Our target is an HPt domain-containing protein from Thalassolituus.

Its sequence, possibly a single domain: MDALDIEAITTLREIMDDEFDDLIDIYIRDADERVLAIRALYESHDAATLRMTTHSFKGASSNVCALGLAKIAQSIENAAHSGQLDGLDASIELLETTYQEVRHDLLALHS

Our starting nanobody, numbered sequentially: QVQLVESGGGLVQAGGSLRLSCAASGFTFSIYRMAWFRRAPGKEREFVAAIKVANGNTYYADSVKGRFTISRDHAKNTVSLQMNSLRPEDTAVYYCAALGQVDDDGGSFRILEYWGQGTRVTVSA

In silico complex, binder last:
Amino acid sequence: MDALDIEAITTLREIMDDEFDDLIDIYIRDADERVLAIRALYESHDAATLRMTTHSFKGASSNVCALGLAKIAQSIENAAHSGQLDGLDASIELLETTYQEVRHDLLALHS
Amino acid sequence: QVQLVESGGGLVQAGGSLRLSCAASGFTFSIYRMAWFRRAPGKEREFVAAIKVANGNTYYADSVKGRFTISRDHAKNTVSLQMNSLRPEDTAVYYCAALGQVDDDGGSFRILEYWGQGTRVTVSA
Repeated sequence: MDALDIEAITTLREIMDDEFDDLIDIYIRDADERVLAIRALYESHDAATLRMTTHSFKGASSNVCALGLAKIAQSIENAAHSGQLDGLDASIELLETTYQEVRHDLLALHS
Repeated sequence: QVQLVESGGGLVQAGGSLRLSCAASGFTFSIYRMAWFRRAPGKEREFVAAIKVANGNTYYADSVKGRFTISRDHAKNTVSLQMNSLRPEDTAVYYCAALGQVDDDGGSFRILEYWGQGTRVTVSA
């Protein structure tokens, strides 16, 4: 499954018109911060804040049709909710790598 | 349960007119965008027209500008597409779409797309 659903986000751009670029700008600005925070919160074992931050990141990623990225965030959120942070290194790295791919693709659609 | 139901499709000769309607129900909040898309046989779905619910501003695909008019009845939560000067190339299934915003638990929000099942328009030469 592609991390960003290109057909879905193209449809969203057509419906939102002049507000689409603002949506993308707000998403990227906030997601840049949240992805860094997710790494730091994982490393400090702050499960409660990690859960809330991944939840917010998941929702924002869904709004821009990045459903593959949202699924990765969901798995991290679930682990944080249960307090089971051991073994998340690969998931955090995948989130970071996948976010950079989504970020690149979103900027290409941005005018 | 949000529903969009299109009506008004049919067979019409080239140069003729047709008015499509989309009735929206099950919303507990204002939809902020309503739009029409169409899918012609063997082609990808394409954008036709949209309306910004808050201010009534409209925008159109180049292929329909000057011929089609989207409008919204605020009291009935209905959007319409008046199609004039129809061409055989306008033959398609027409879909109503809407964007809503709903609160997510935890202080986030979701942008949701809603779609109707479509109404068929056939324009004969």

Every structure and every effect on binding described here is a computational prediction, not a measurement.

## Variant 1: position 111

We begin in the binder's CDR3 with p.Ile111Arg, and predicted affinity is far lower. Ile111 rests against target Leu23 and Asn63, and its backbone hydrogen-bonds to Asn63. Arginine yields no reliable pose, plausibly because a long, charged side chain suits this partly hydrophobic spot poorly. We discard disfavored variants, so the starting design remains our reference, the best so far.

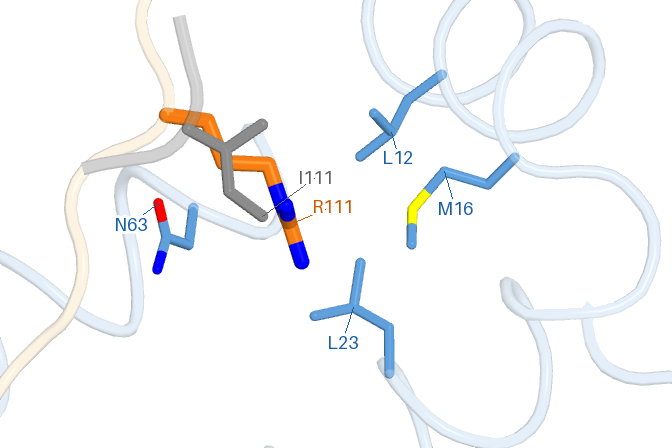
Here is p.Ile111Arg, with the old side chain gray, the new one orange, and target Leu12, Met16, Leu23 and Asn63 blue. Each close-up shows one of several predicted models, with close polar atoms joined by dashes; the description keeps to bonds found in a majority of the models.

## Variant 2: positions 54 and 101

Next we pair p.Ala54Ser in CDR2 with p.Gln101Phe in CDR3, which the calculation strongly disfavors. Neither original residue touches the target consistently, so the contacts don't explain why the binder's placement becomes uncertain.

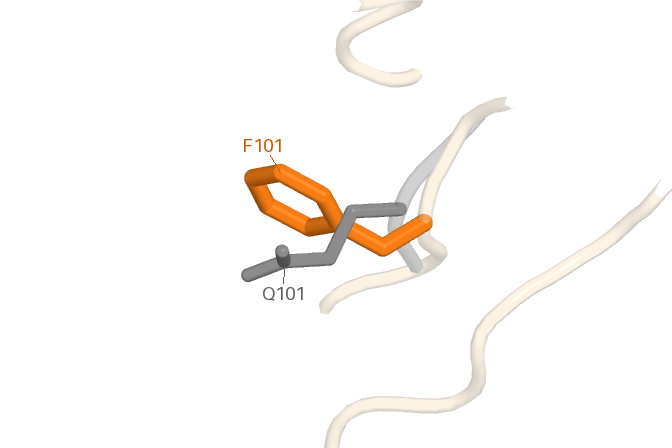
We see p.Gln101Phe overlaid on the reference pose, with no target residue nearby.

## Variant 3: positions 110 and 113

Together, p.Arg110Trp and p.Glu113Phe in CDR3 are expected to reduce affinity. Arg110 lies against target Gly59, near the like charge of Lys58, while Glu113 grazes target Ala8, Thr11 and Leu12. Removing that repulsion sounds attractive, but no dependable complex emerges. Perhaps the rings fit poorly, though we can't separate their effects.

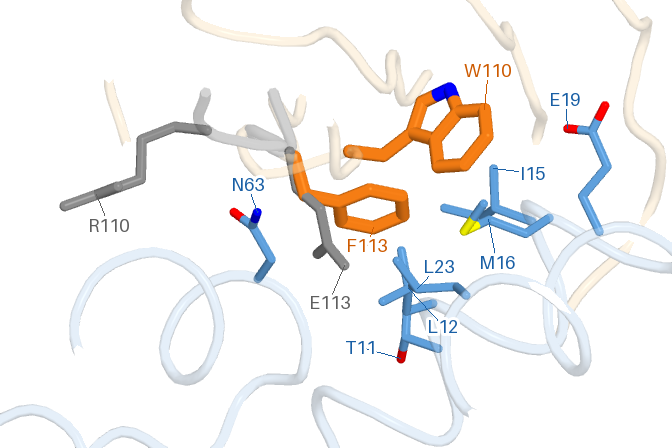
On the reference pose, p.Arg110Trp and p.Glu113Phe appear with target residues including Thr11, Leu12, Ile15 and Asn63.

## Variant 4: position 101

Now take p.Gln101Phe alone: it is predicted to be very harmful. So phenylalanine is enough to unsettle the pose, without the serine at binder position 54. Since Gln101 has no steady target partner, we might suspect an effect on the shape of CDR3.

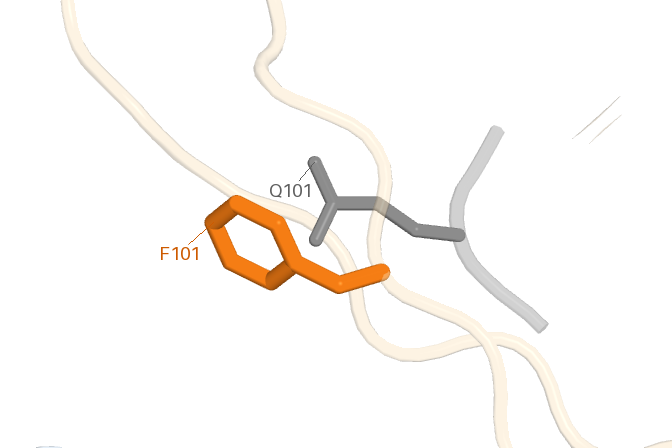
This is p.Gln101Phe, with no target residue close enough to draw.

## Variant 5: positions 30 and 57

With p.Ser30Gly in CDR1 and p.Asn57Ser in CDR2, predicted affinity is lower. The pose becomes uncertain although neither original residue holds the target, so the contacts offer no explanation.

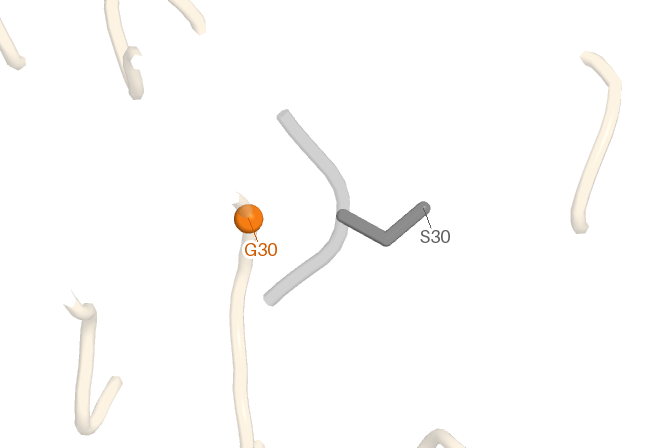
Here p.Ser30Gly is shown, with no target residue in range.

## Variant 6: positions 109 and 113

Back in CDR3, p.Phe109Asn with p.Glu113Asp is heavily disfavored by the calculation. Phe109 hydrogen-bonds to target Asn63 through its backbone, and Glu113 only skims the target. Asparagine could in principle keep that bond, yet no convincing pose remains. The ring may support the loop, or the shorter aspartate may sit badly.

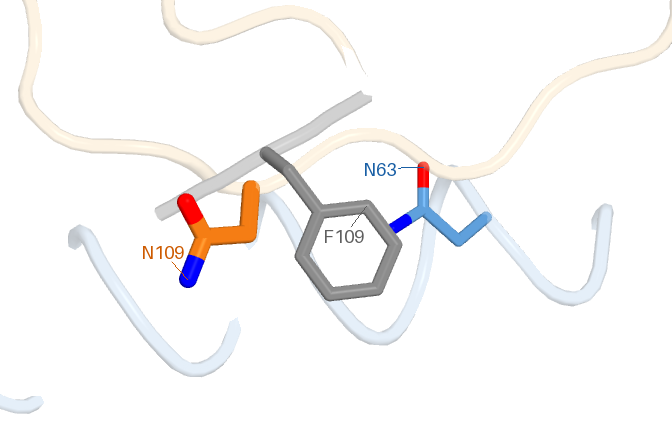
We see p.Phe109Asn beside target Asn63.

## Variant 7: positions 99 and 110

Combining p.Leu99Pro and p.Arg110Lys in CDR3 is expected to reduce affinity sharply. Leu99 nestles against target Leu12 and Ile15, and Arg110 against Gly59; the variant cannot be placed reliably. Proline offers less hydrophobic reach and constrains the backbone, but lysine may contribute too, despite keeping the charge.

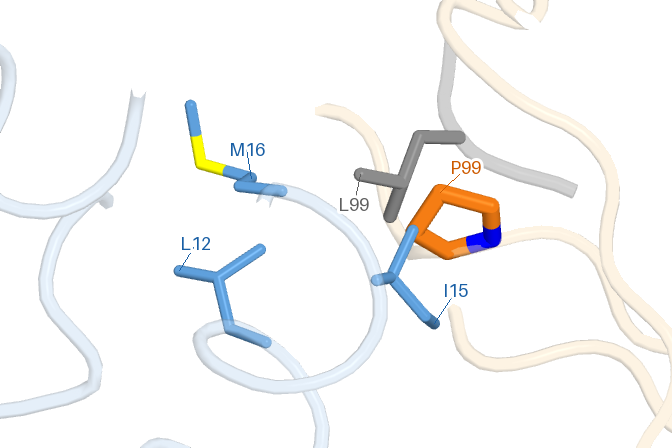
This view shows p.Leu99Pro with target Leu12, Ile15 and Met16.

## Variant 8: positions 33 and 52

What about p.Arg33Ser in CDR1 with p.Lys52Tyr in CDR2? Predicted affinity is much lower. Arg33 leans on target Ile15, hydrogen-bonds to its backbone and forms a salt bridge with Glu19, while Lys52 pairs with target Asp18. Removing both positive charges from opposite this acidic stretch probably explains why no clear pose survives.

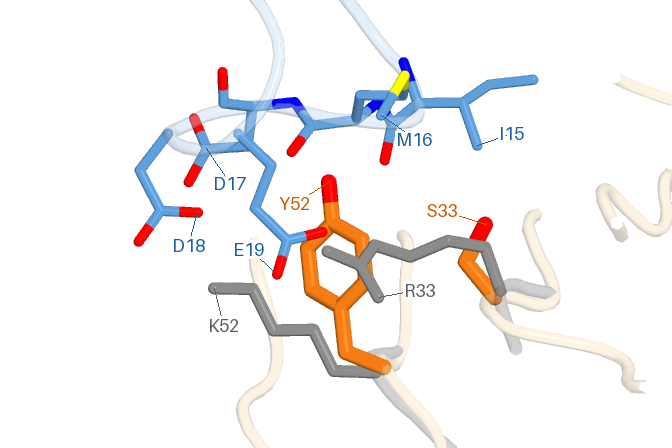
Overlaid on the reference pose are p.Arg33Ser and p.Lys52Tyr, with target Ile15 through Glu19.

## Variant 9: position 110

The single replacement p.Arg110Ser is predicted to be very harmful. Serine removes the like charge near target Lys58, yet leaves the complex poorly defined. I infer that arginine's contact with target Gly59, or its support of CDR3, outweighs any repulsion.

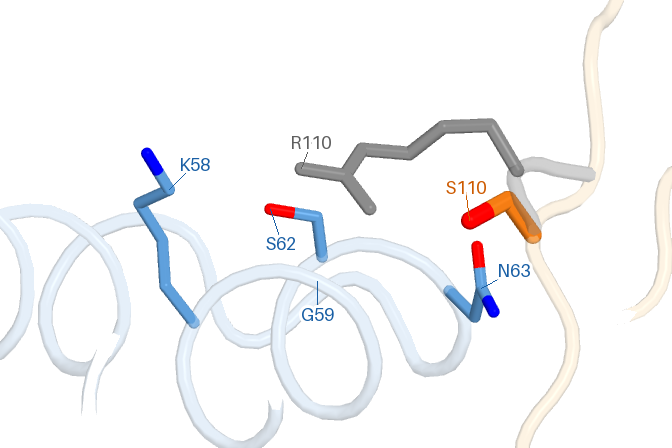
Here p.Arg110Ser is laid onto the reference pose, near target Lys58, Gly59, Ser62 and Asn63.

## Variant 10: positions 33 and 104

The pair p.Arg33Phe in CDR1 and p.Asp104Gln in CDR3 is strongly disfavored by the calculation. Phenylalanine cannot reproduce arginine's hydrogen bond to target Ile15 or its salt bridge with Glu19, and glutamine may disturb Asp104's hydrogen bond to target His55. Either could account for the lack of a trustworthy pose.

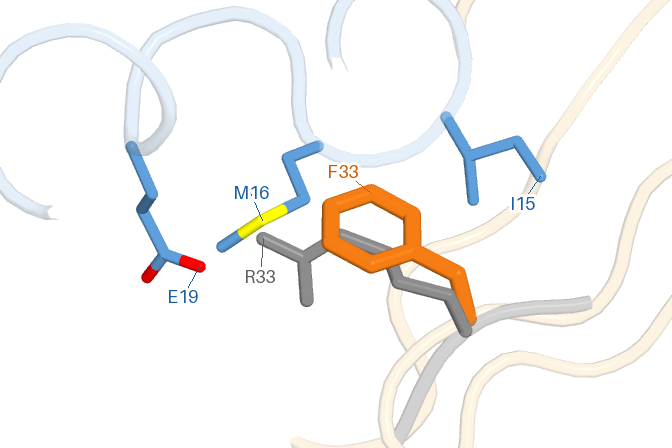
We see p.Arg33Phe on the reference pose, with target Ile15, Met16 and Glu19.

## Variant 11: position 113

Now p.Glu113Leu, in CDR3, is expected to enhance affinity. Where glutamate merely brushed target Ala8, Thr11 and Leu12, leucine settles against Ile15. A nonpolar side chain seems a better match for this hydrophobic helix face, even though binder Arg45 loses its hydrogen bond to target Thr11. This variant becomes the reference.

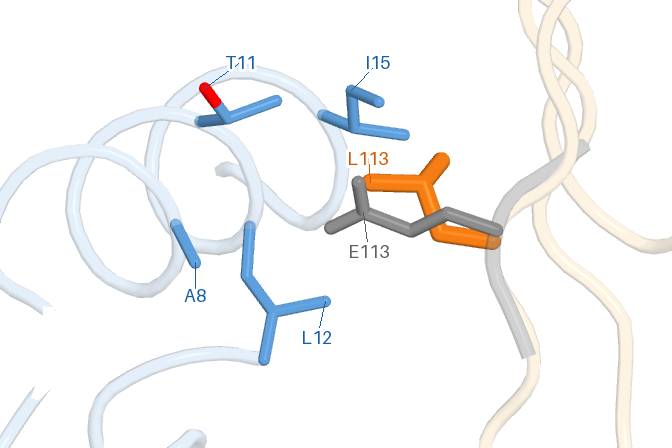
This is p.Glu113Leu with target Ala8, Thr11, Leu12 and Ile15.

## Variant 12: position 35

When we add p.Ala35Phe in CDR1, predicted affinity is far lower. Alanine's methyl group already touches target Ile15, so there is probably no room for a ring. The variant has no dependable pose, and we keep alanine.

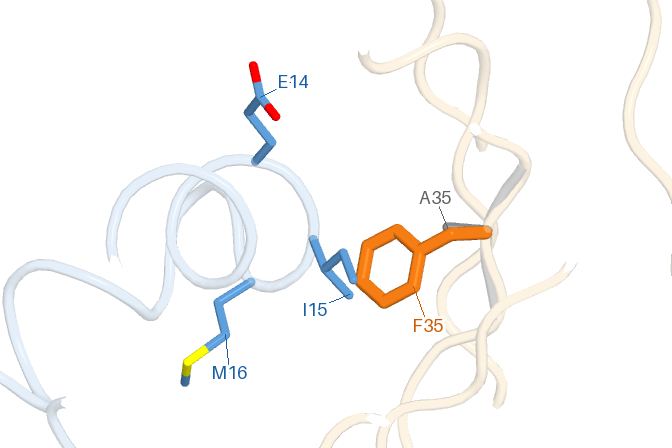
On the reference pose, p.Ala35Phe appears with target Glu14, Ile15 and Met16.

## Variant 13: positions 59 and 111

Next, p.Tyr59Ile in CDR2 with p.Ile111His in CDR3 is predicted to be very harmful. Tyr59 hydrogen-bonds to the backbone of target Ile15 and lies against Asp17, and isoleucine lacks its ring and hydroxyl. Histidine, meanwhile, brings polarity to where Ile111 meets target Leu23. The placement becomes unreliable, and either replacement could be responsible.

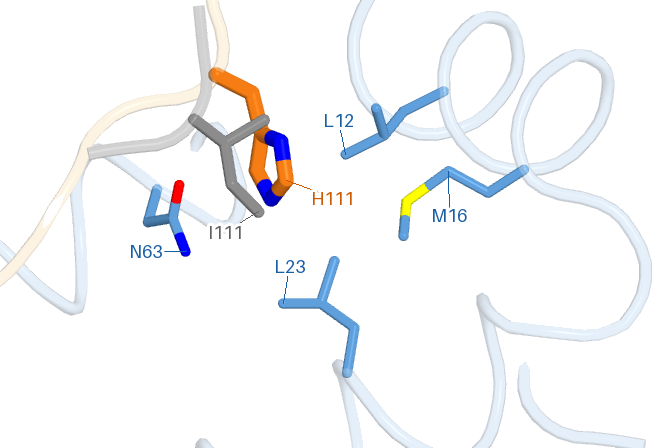
Here is p.Ile111His among target Leu12, Met16, Leu23 and Asn63.

## Variant 14: positions 32 and 108

With p.Tyr32His in CDR1 and p.Ser108Asp in CDR3, predicted affinity is higher. Ser108 hardly reached target Ser56; aspartate rests against it, hydrogen-bonds to it and forms a salt bridge with target Arg34. His32 gives up tyrosine's faint contact with target Met16 and Glu19.

Elsewhere, binder Arg45 regains its hydrogen bond to target Thr11, and binder Phe109 now presses against target Leu23 and Asn63. The aspartate's new partners offer the readiest explanation, but neither replacement is tested alone. Both enter the reference.

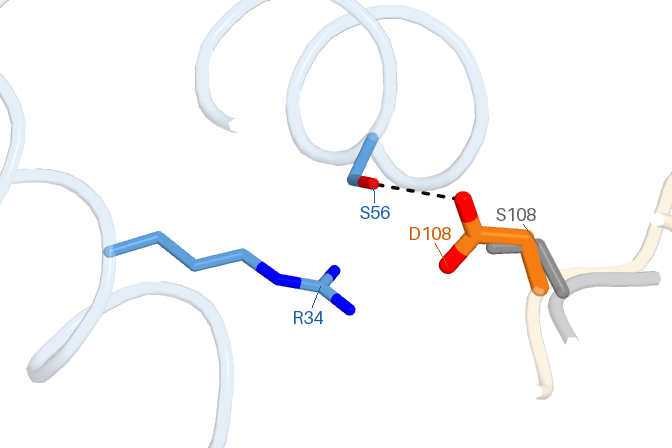
We see p.Ser108Asp with target Arg34 and Ser56.

## Variant 15: position 33

On its own, p.Arg33Ile is expected to reduce affinity greatly. In this reference, Arg33 touches target Ile15 and Met16, hydrogen-bonds to both their backbones and pairs with Glu19. Isoleucine gives no credible pose, suggesting that hydrophobic contact cannot stand in for arginine's reach, charge and hydrogen bonds.

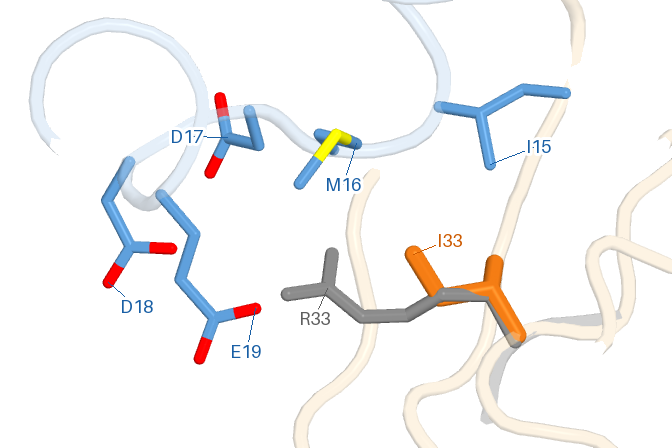
This overlay places p.Arg33Ile on the reference pose, beside target Ile15 through Glu19.

## Variant 16: positions 29 and 100

Together, p.Phe29Ser in CDR1 and p.Gly100Ala in CDR3 are predicted to be helpful. Neither position has a steady target contact before or after, so direct contacts don't tell us why. Alanine might stiffen CDR3, or serine might change how CDR1 sits. We carry both into the reference.

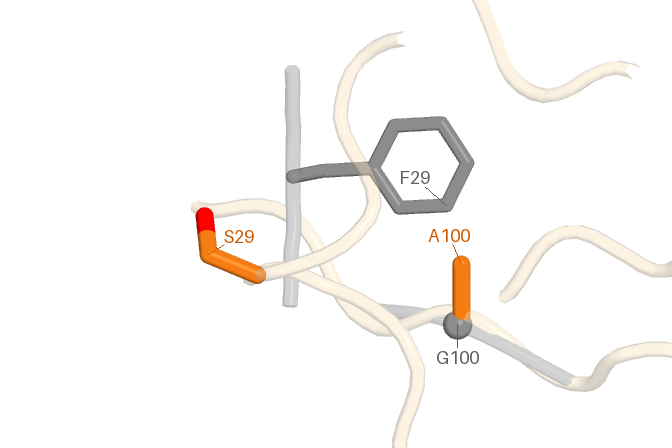
Here are p.Phe29Ser and p.Gly100Ala, with the old binder laid onto the new pose and no target residue nearby.

## Variant 17: positions 99 and 109

Two CDR3 replacements, p.Leu99Val and p.Phe109Leu, are jointly disfavored by the calculation. Leu99 reaches target Leu12, Ile15 and Met16, whereas valine keeps only Ile15. Leu109 retains the backbone hydrogen bond to target Asn63 but loses the packing against it.

Binder Tyr59 and Leu113 also stop pressing on target Ile15. Binder His32 gains contact with target Met16, and binder Arg39 a salt bridge with target Glu7, but these apparently cannot offset the looser fit. The reference stands.

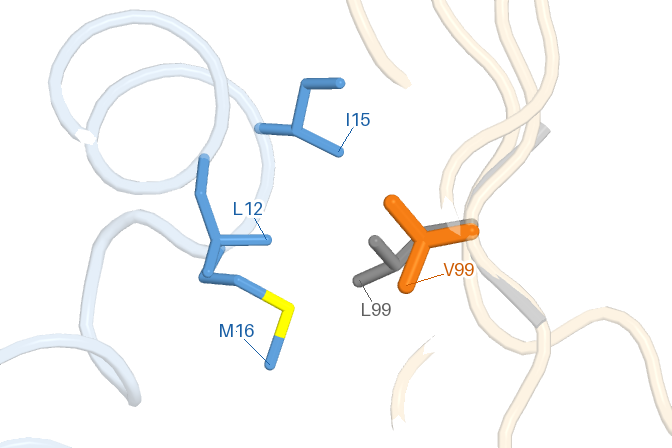
This view shows p.Leu99Val with target Leu12, Ile15 and Met16.

## Variant 18: positions 33 and 111

For p.Arg33Ile combined with p.Ile111Leu, predicted affinity is much lower. Arg33 by now forms salt bridges with both target Asp18 and Glu19, alongside its hydrogen bonds, and Ile111 still meets target Leu23 and Asn63. No reliable pose remains. Because p.Arg33Ile alone is already strongly disfavored, we learn little about the leucine, and we keep neither.

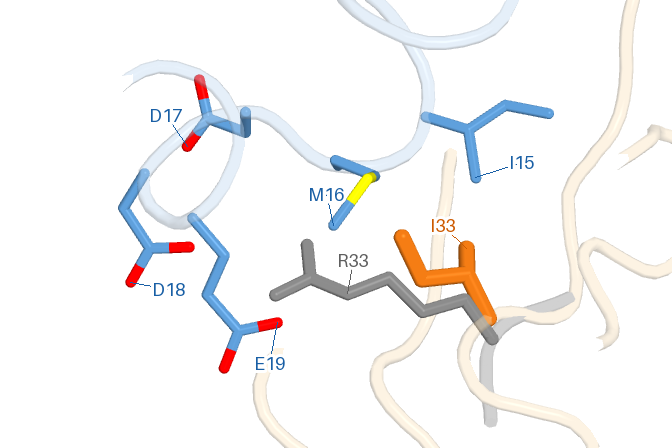
We see p.Arg33Ile superimposed on the reference pose, with target Ile15 through Glu19.

## What this target wants

Our best design carries p.Phe29Ser, p.Tyr32His, p.Gly100Ala, p.Ser108Asp and p.Glu113Leu. Its predicted affinity is far higher than the starting design's, and its interface is modelled with moderate confidence.

Here is its sequence: QVQLVESGGGLVQAGGSLRLSCAASGFTSSIHRMAWFRRAPGKEREFVAAIKVANGNTYYADSVKGRFTISRDHAKNTVSLQMNSLRPEDTAVYYCAALAQVDDDGGDFRILLYWGQGTRVTVSA

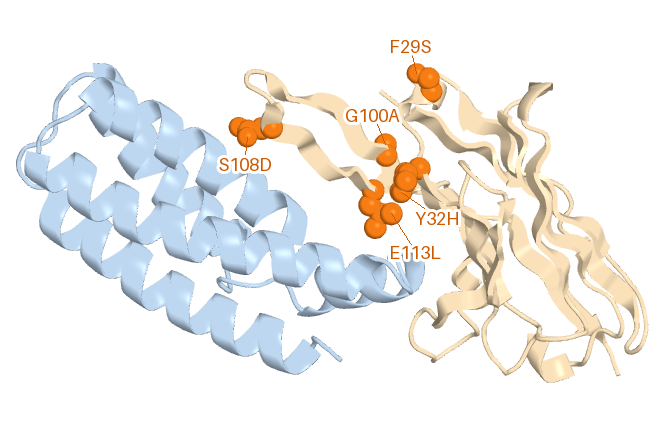
The whole complex shows the target in pale blue and the binder in pale orange, with side chains that differ from the start as orange spheres.

So what should you take away? First, the predictions favor a snug hydrophobic surround for target Ile15: leucines at binder positions 99 and 113, a small alanine at 35, and aromatic Phe37 and Tyr59. The binder's framework residues Arg45, Phe47 and Trp115 extend the contact along the same helix.

Second, they favor positive charge opposite target Asp18 and Glu19. Binder Arg33 reaches both and hydrogen-bonds to the neighbouring target backbone, while Lys52 ends up paired with Glu19.

Third, they favor a CDR3 that holds target Asn63 through hydrophobic Phe109 and Ile111 and their backbones, with Arg110 against target Gly59. Binder Asp108 adds a hydrogen bond to target Ser56, though its salt bridge with Arg34 does not persist in the final model.

The predictions argue against giving up arginine at binder position 33 or 110, placing phenylalanine at 35 or 101, putting arginine at 111, or trimming 99 and 109 together.